Designing a minibinder against a Gluconacetobacter host attachment protein

The surface this binder covered on its target, the host attachment protein from Gluconacetobacter, consisted mainly of a helix, a neighbouring strand, and the loops and short helix connecting them. It offered a mix of nonpolar side chains, charged side chains and backbone groups available for hydrogen bonding. Every structure and binding effect described here was predicted by computer, and none was measured.

The target sequence: MANRNGILIVVADGEHARFVQPAEDHALHTIASFDAISAHQRTSDLGDDAPGASYHTGSTAHHALNPRHDRHRLEKASFSKFVAGQINERNHAYARLLVIAPAHSNAEIVSHLGPEAGRKLIGTIGKDLTGLPDHRLKEHIEYVI

The starting design, a minibinder of 65 residues: SNKEILKKFREYYEKKDLESMVKILEELAKTIPGQKDLLKVAAYALKKNGKKREMAFHIVKRLLQ

Computed backbone of the complex, before any changes:
């Protein structure tokens, strides 16, 4: 469950993220997961635009079918901002923050942290570890914590 | 010395001299063992968003005090 006095470990890249905390037995466990597709759908659902209504009542191309103008780059930046938002939302549930992501994603996430989450940042690791199971994370983070 | 660097960094923080803060962060990233990733990320975040100056100050204070 949430560890209000503990560390939140964020493991991310431009497409996937998970939040990891030590459990009572000190083993690391994922407490939340996100990916760029789910983040996009959630943002659409929370927006003022009804997904089906916009596509069907507007013209076919005006709202949802933008041309590919750096869409891939914008999607990665948008996902990193979304991840930072999720970190900020949980600020009362951790005392220390570690962000593990490739250098660009890491920097994008950190740039969008709120001031309270930013003060809790104790380290960053510039690697893509999203493919590692939770029990393999400790060997990569022990020098930070 | 760490005390002299922190004093200068605090002065830049109080003056909101973001460019000078970034320069010190980048120098510290080259010189403090084991803190390169964090200090580079802090410098980038501060370049992108000036509101990160408080985060940058907190990081440097923690590392140098």
């Amino acid at each position: 469950m949430a560890n209000r006095n503990g560390i939140l470990i964020v493991v991310a890249d431009g497409e996937h993220a998970r939040f990891v905390q030590p459990a009572e037995d000190h083993a690391l466990h994922t407490i939340a997961s996100f990916d760029a597709i789910s983040a996009h759908q959630r943002t659409s659902d929370l927006g003022d635009d009804a997904p089906g209504a916009s596509y069907h009542t507007g013209s076919t191309a005006h709202h949802a079918l933008n041309p590919r103008h750096d869409r891939h780059r914008l999607e990665k930046a948008s996902f990193s901002k979304f991840v930072a938002g999720q970190i900020n939302e949980r600020n009362h549930a951790y005392a220390r923050l570690l962000v593990i992501a490739p250098a660009h994603s890491n920097a994008e996430i950190v740039s969008h942290l709120g001031p309270e989450a930013g003060r809790k940042l104790i380290g960053t690791i510039g690697k893509d570890l999203t493919g590692l199971p939770d029990h393999r994370l400790k060997e990569h983070i022990e020098y930070v914590i | 010395s760490n005390k002299e660097i922190l004093k200068k960094f605090r002065e830049y923080y109080e003056k909101k001299d973001l460019e000078s803060m970034v320069k010190i962060l980048e120098e510290l990233a080259k010189t403090i063992p084991g803190q390169k990733d964090l200090l580079k990320v802090a410098a980038y975040a501060l370049k992108k968003n000036g509101k990160k100056r408080e985060m940058a100050f907190h990081i440097v204070k923690r590392l140098l005090q």

The binder approached with its third and fourth helices. From the third, Asp37 and Leu38 hydrogen-bonded to the target's strand, while Val41, Tyr44, Ala45 and Lys48 lay along the target's helix. The binder's Asn49, in a loop, and Lys52, Glu54, Met55, His58 and Arg62, in the fourth helix, covered the target from Ser111 to Ile122. In each trial, a script made one or more replacements in the working design, meaning the best design so far.

The first trial was M55V, after which the target was predicted to be bound far worse than by the starting design. The binder's Met55 had rested against target residues Val110 and Gly118, and valine kept only the Gly118 contact. Both side chains are hydrophobic, but the short, branched valine probably lacked the reach to cover Val110. Methionine stayed.

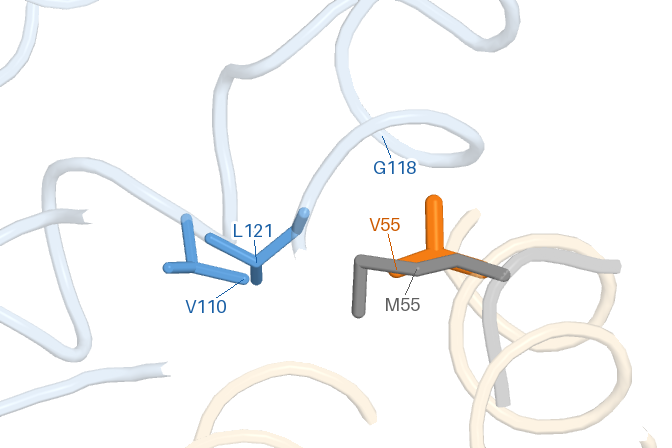
M55V beside target Val110, Gly118 and Leu121, with the old side chain in gray, the new one in orange and target residues in blue. Here and below, any dashes link polar atoms that lie close in one sampled model; the text goes by what most predictions agree on, which may be fewer bonds.

Following G34Q/E54Y/H58L, predicted binding to the target was reduced. In a binder loop, Gly34 had grazed the target's Tyr143, whereas glutamine found no lasting partner. In the fourth helix, the new tyrosine and leucine both lay against the target's Arg119, but the salt bridge from binder Glu54 to that arginine was gone. This trial alone could not apportion the loss, and all three replacements were dropped.

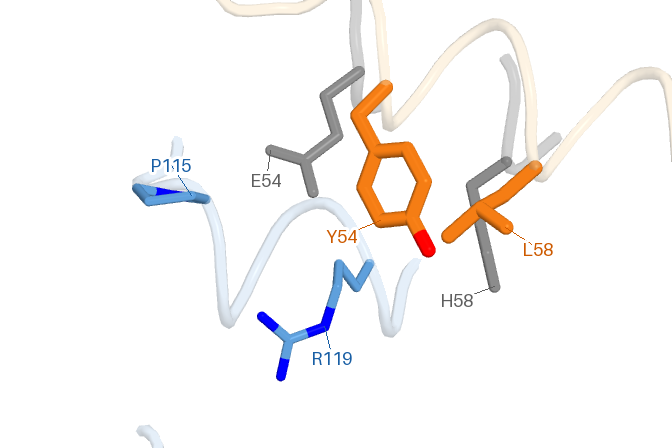
E54Y and H58L with target Pro115 and Arg119.

Modelled engagement of the target by the single G34Q variant was essentially unchanged. The faint contact with target Tyr143 disappeared again, apparently at little cost. That pointed to E54Y, H58L or their combination as the likelier source of the previous loss. The starting sequence remained the working design.

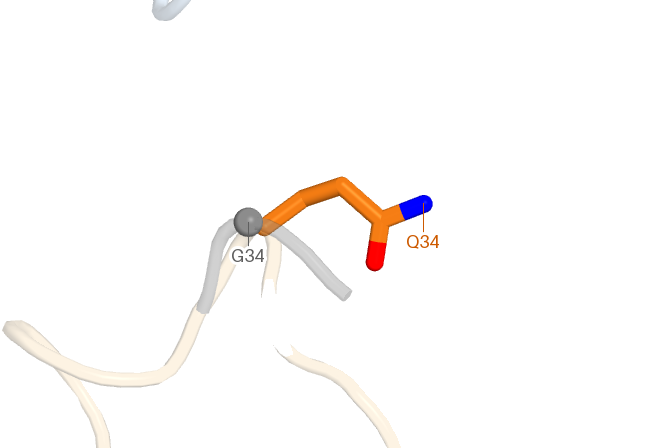
G34Q, with no target residue near enough to be drawn.

With I5T/L18V/V41T, the target was expected to be bound better than by the working design. Binder positions 5 and 18, in the first and second helices, had no consistent contact with the target before or after. At position 41, threonine kept valine's packing against target Asn106, Val110 and Thr124, and added a hydrogen bond to Thr124.

Threonine has nearly the shape of valine, with a hydroxyl in place of one methyl group, so it can suit a site that is partly nonpolar and partly polar. That was a plausible reason for the gain, although V41T was never tested alone and the other two replacements may have contributed. All three were carried forward.

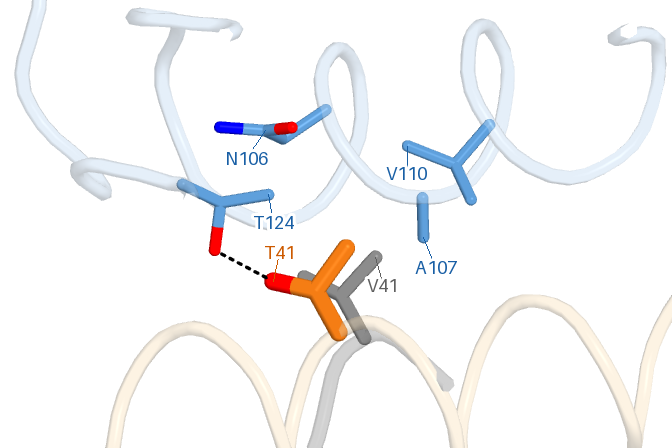
V41T among target Asn106, Ala107, Val110 and Thr124.

After A45G, computed binding was sharply reduced. The methyl group of binder Ala45 had sat against target Val110 and Ser111, and glycine, having no side chain, held neither contact. The hydrogen bond from binder Asn49 to the backbone of target Ser111 vanished too. Removing the methyl probably left a gap, and glycine's flexibility may also have loosened the helix. Alanine was retained.

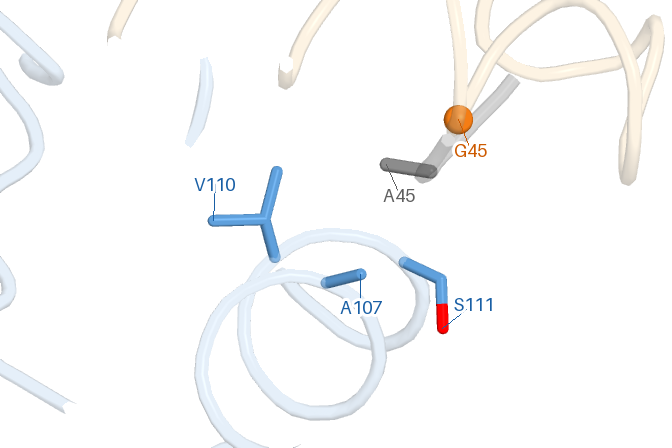
A45G opposite target Ala107, Val110 and Ser111.

The E54P variant was predicted to engage the target about as well as the working design. Proline gave up the salt bridge between binder Glu54 and target Arg119 and made no stable contact of its own. The bridge therefore seemed to be worth little, as is common where water competes for surface charges. With no gain, the replacement was not adopted.

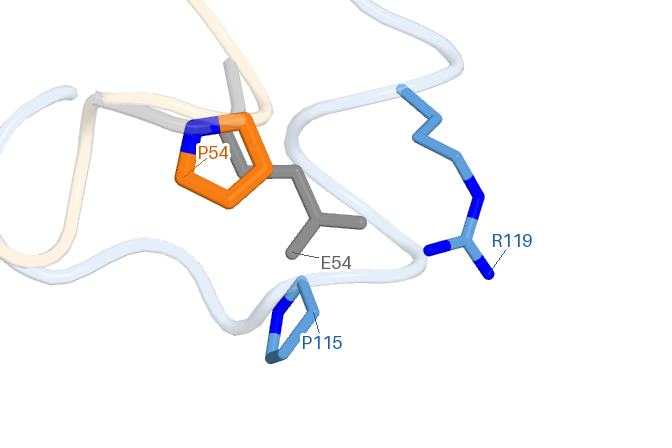
E54P near target Pro115 and Arg119.

Following K52N, the target was expected to be held less well than by the working design. The binder's Lys52 had leaned on target Ser111 and hydrogen-bonded to the backbone of target Leu113. Asparagine still touched Ser111 but bonded to that residue's backbone instead, probably because it was too short to reach Leu113. Binder Asn49 and His58 also lost their hydrogen bonds to the target backbone, at Ser111 and Arg119 respectively. Lysine stayed.

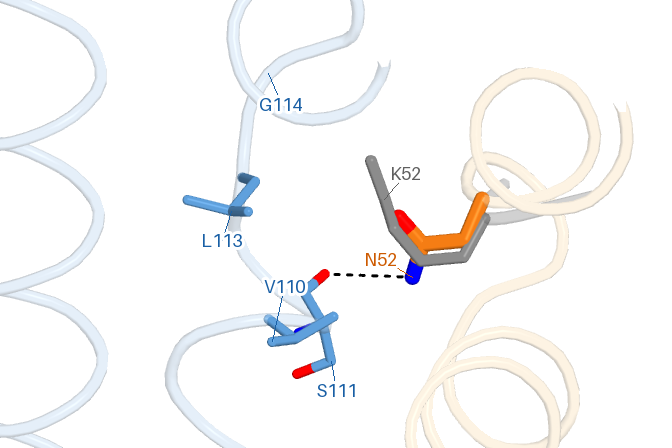
K52N with target Val110, Ser111, Leu113 and Gly114.

With K52E at the same position, predicted binding was reduced. Glutamate preserved the contact with target Ser111 but not the hydrogen bond to Leu113. Lysine can donate a hydrogen bond to a backbone carbonyl and a charged glutamate side chain cannot, which suggested that this site called for a donor as well as length. The working design was unchanged.

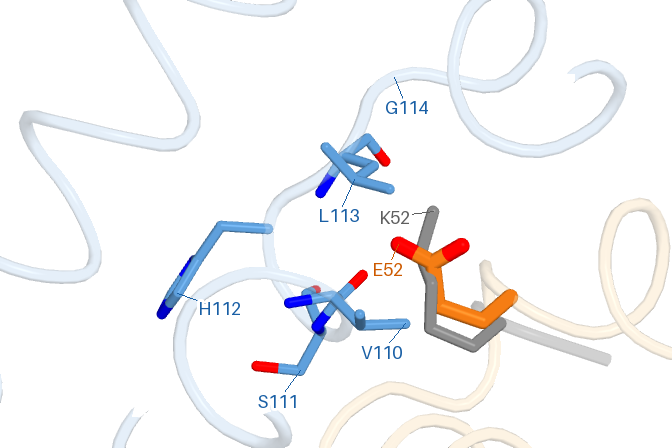
K52E alongside the target segment from Val110 to Gly114.

Modelled engagement by the D37Y/K52S/H58Y variant fell steeply. Tyrosine at binder position 37 kept the backbone hydrogen bond to target Thr124, but lost aspartate's contact with target Ile125 and its bond to the backbone of Gly126. Binder Ser52 only brushed target Val110 and Ser111, with no bond to Leu113. Binder Tyr58 still lay against target Arg119 but no longer bonded to its backbone.

A new contact between binder Leu38 and target Ile122 evidently did not compensate. With losses at three sites, no single replacement could be blamed, and the set was discarded.

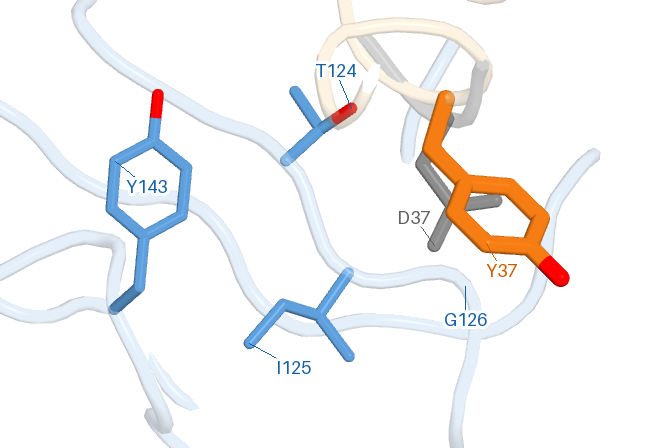
D37Y with target Thr124, Ile125, Gly126 and Tyr143.

After L38R, the target was predicted to be bound much more weakly than by the working design. The binder's Leu38 had nestled against target Leu121 and Gly123 while its backbone bonded to Thr124. The variant could not be placed reliably on the target, so its contacts were unknown. A likely explanation was that a long, charged side chain fitted poorly in this nonpolar spot beside the strand. Leucine was kept.

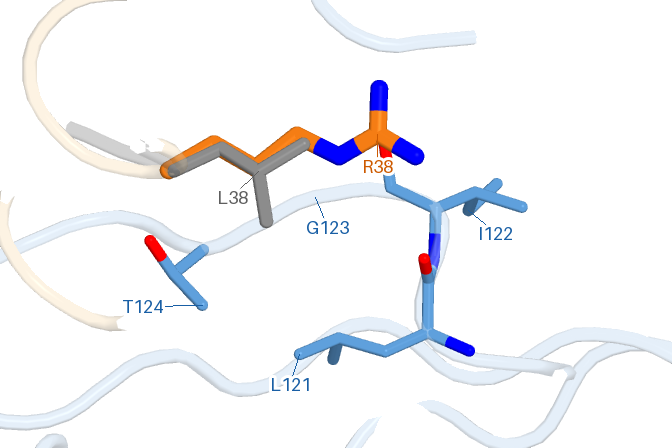
L38R laid onto the earlier design's pose, with target Leu121, Ile122, Gly123 and Thr124.

Following K48G/K52Q/E54D, computed binding was greatly reduced, and no trustworthy arrangement of the complex emerged. In the working design, Lys48 had lain across target Ala107, Glu108 and Ser111 and formed a salt bridge with Glu108. Binder Lys52 had bonded to target Leu113, and binder Glu54 had paired with target Arg119. Glycine could supply none of the side-chain contacts of Lys48, which made it a reasonable suspect, but the three replacements were not separated here. None was kept.

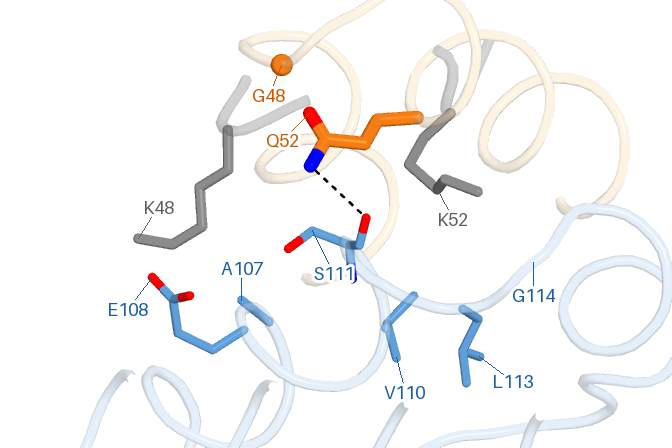
K48G and K52Q with target residues including Ala107, Glu108, Ser111 and Leu113.

Predicted engagement of the target by the Y44K variant strengthened. Binder Tyr44 had hydrogen-bonded to target Glu108 at the start, but in the working design it only rested on target Ala107, and lysine did the same. The contacts therefore did not explain the gain. A positive charge near the acidic Glu108 might have helped, though the new lysine showed no salt bridge. Y44K joined the working design.

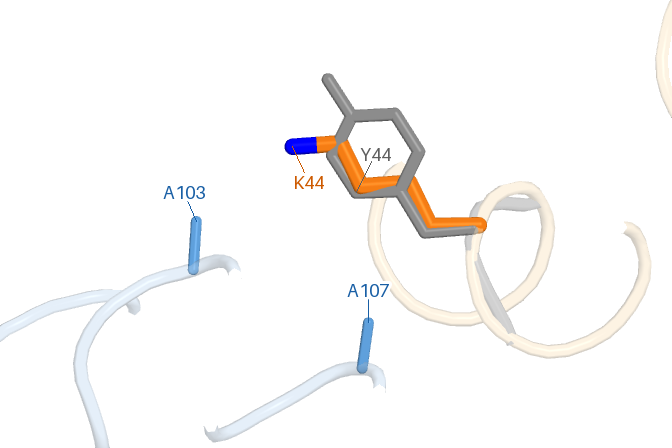
Y44K beside target Ala103 and Ala107.

With E19K/E54D/H58N, the target was expected to be bound about as well as by the new working design. Position 19, in the binder's second helix, had no regular target contact with either charge. Binder Glu54 by now only skimmed target Pro115 and Arg119, and the shorter aspartate lost even that. Binder His58 had packed against Arg119, which asparagine scarcely reached. This part of the interface appeared to tolerate lighter contact, but the replacements were not carried forward.

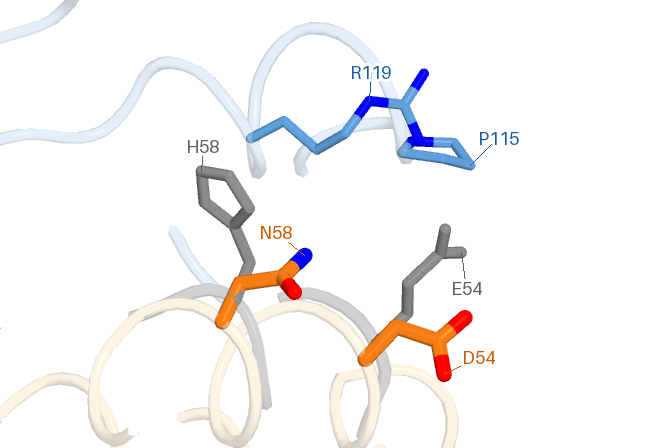
E54D and H58N near target Pro115 and Arg119.

After K52L, modelled binding was reduced. Leucine maintained the packing against target Ser111, but its hydrocarbon side chain could not hydrogen-bond to the backbone of target Leu113. As with asparagine and glutamate, touching Ser111 did not seem to be enough, and lysine stayed.

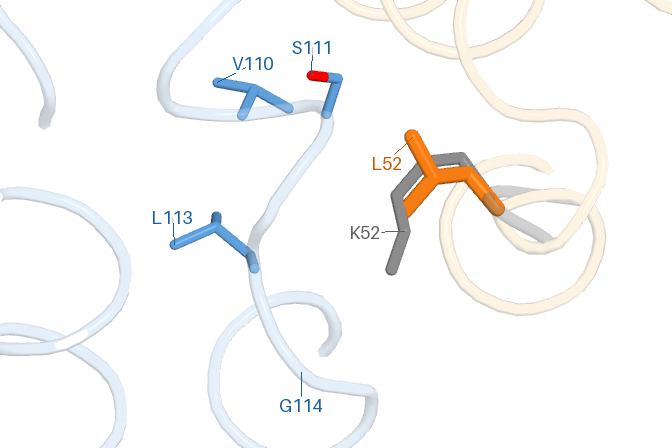
K52L with target Val110, Ser111, Leu113 and Gly114.

Computed engagement by the T41N variant weakened greatly. Like the threonine it replaced, asparagine contacted target Asn106 and Thr124 and hydrogen-bonded to Thr124, but it lost target Val110. Valine and threonine both have a methyl group to offer that nonpolar side chain, and asparagine has none. Threonine was retained. As in M55V and A45G, a large predicted loss had coincided with giving up a contact to Val110.

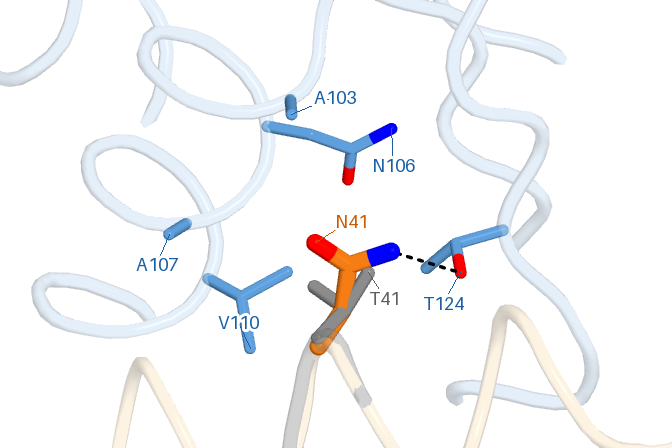
T41N among target Ala103, Asn106, Ala107, Val110 and Thr124.

Following K52Q on its own, the target was predicted to be held about as well as by the working design. Glutamine lay against target Ser111 and hydrogen-bonded to the backbones of both Ser111 and Leu113. Elsewhere, binder Asp37 gained packing and a hydrogen bond with target Thr124, and binder Asn49 gained packing with target Ser111, without a clear net benefit.

Glutamine is a neutral donor with more reach than asparagine, so the bond to Leu113 appeared to matter more than a positive charge. The result also made K52Q a less likely cause of the loss with K48G/K52Q/E54D, although the working design had changed since then. Lysine remained in place.

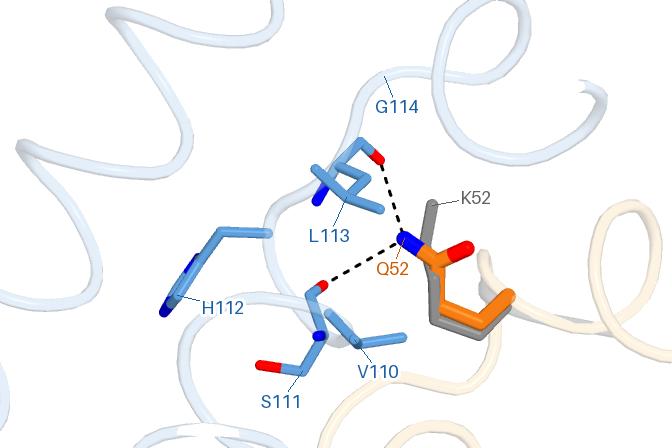
K52Q alongside the target segment from Val110 to Gly114.

With H58N alone, predicted binding was essentially unaltered. Histidine's packing against target Arg119 dwindled to a glancing contact, just as it had in E19K/E54D/H58N. Close packing there seemed dispensable, but asparagine offered no advantage and was not adopted.

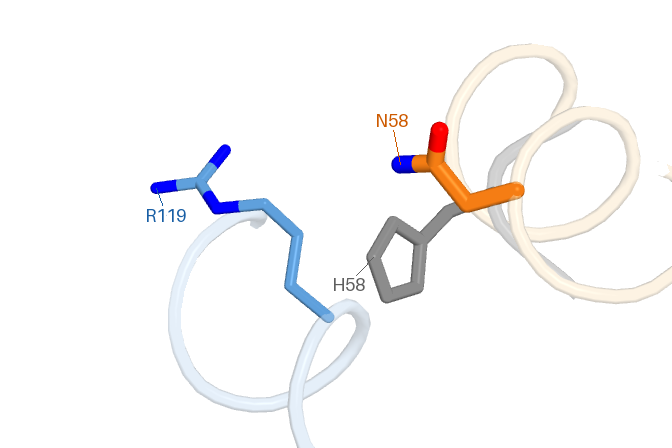
H58N next to target Arg119.

Modelled engagement by the D37R/L38I/I59L variant dropped sharply. Binder Asp37 and Leu38 had both made backbone hydrogen bonds to target Thr124, with Leu38 also fitting against target Leu121 and Gly123, while binder Ile59 had only grazed Leu121. The variant had no dependable placement from which to read new contacts. Reversing the charge at position 37 or moving the side-chain branch closer to the backbone at 38 could have disturbed the fit to the strand, but neither was isolated from the other or from I59L. The set was rejected.

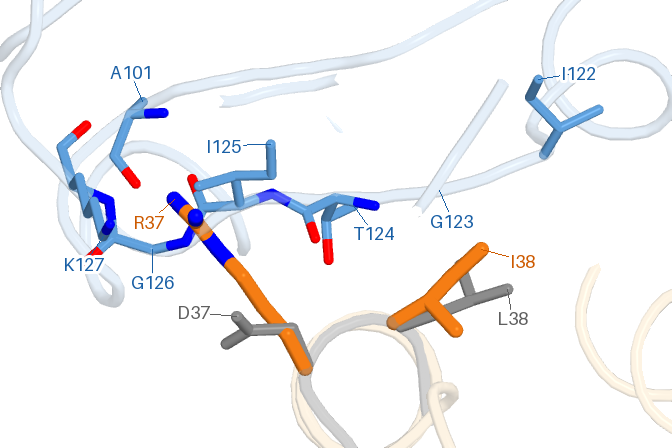
D37R and L38I laid onto the earlier design's pose, with target Ala101 and the segment from Ile122 to Lys127.

The best design overall carried I5T/L18V/V41T/Y44K. It was predicted to bind far better than the starting design, and its interface was modelled with confidence.

Its sequence: SNKETLKKFREYYEKKDVESMVKILEELAKTIPGQKDLLKTAAKALKKNGKKREMAFHIVKRLLQ

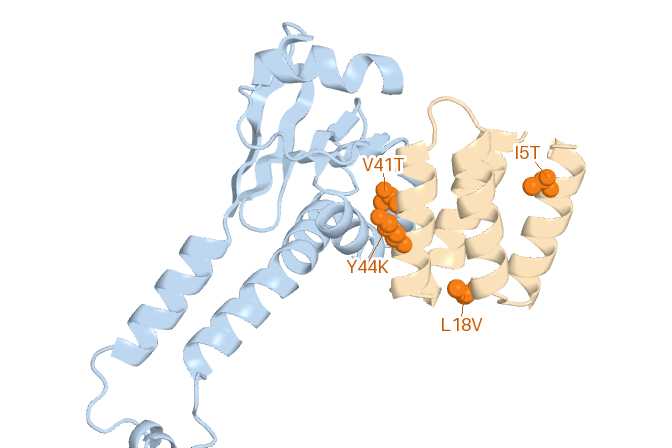
The whole final complex, with the target in pale blue, the binder in pale orange and the side chains that differ from the start as orange spheres.

Taken together, the predictions favored a binder that surrounded the target's Val110 with well-fitted nonpolar groups: alanine at binder position 45, the long methionine at 55, and at 41 a threonine that could also hydrogen-bond to target Thr124. Along the target's strand, they favored keeping binder Asp37 and Leu38 with their backbone bonds to Thr124. Binder position 52 did best with a long donor, lysine or glutamine, that reached the backbone of target Leu113. Lysine was preferred to tyrosine at binder position 44, and the lysine at 48, paired with target Glu108, looked worth keeping on less direct evidence.

Binder positions 54 and 58, facing target Arg119, were more forgiving, although the variant with tyrosine and leucine there fared worse. The changes the predictions argued against were those that gave up contact with target Val110, put arginine at binder position 38, or left binder position 52 unable to hydrogen-bond to target Leu113.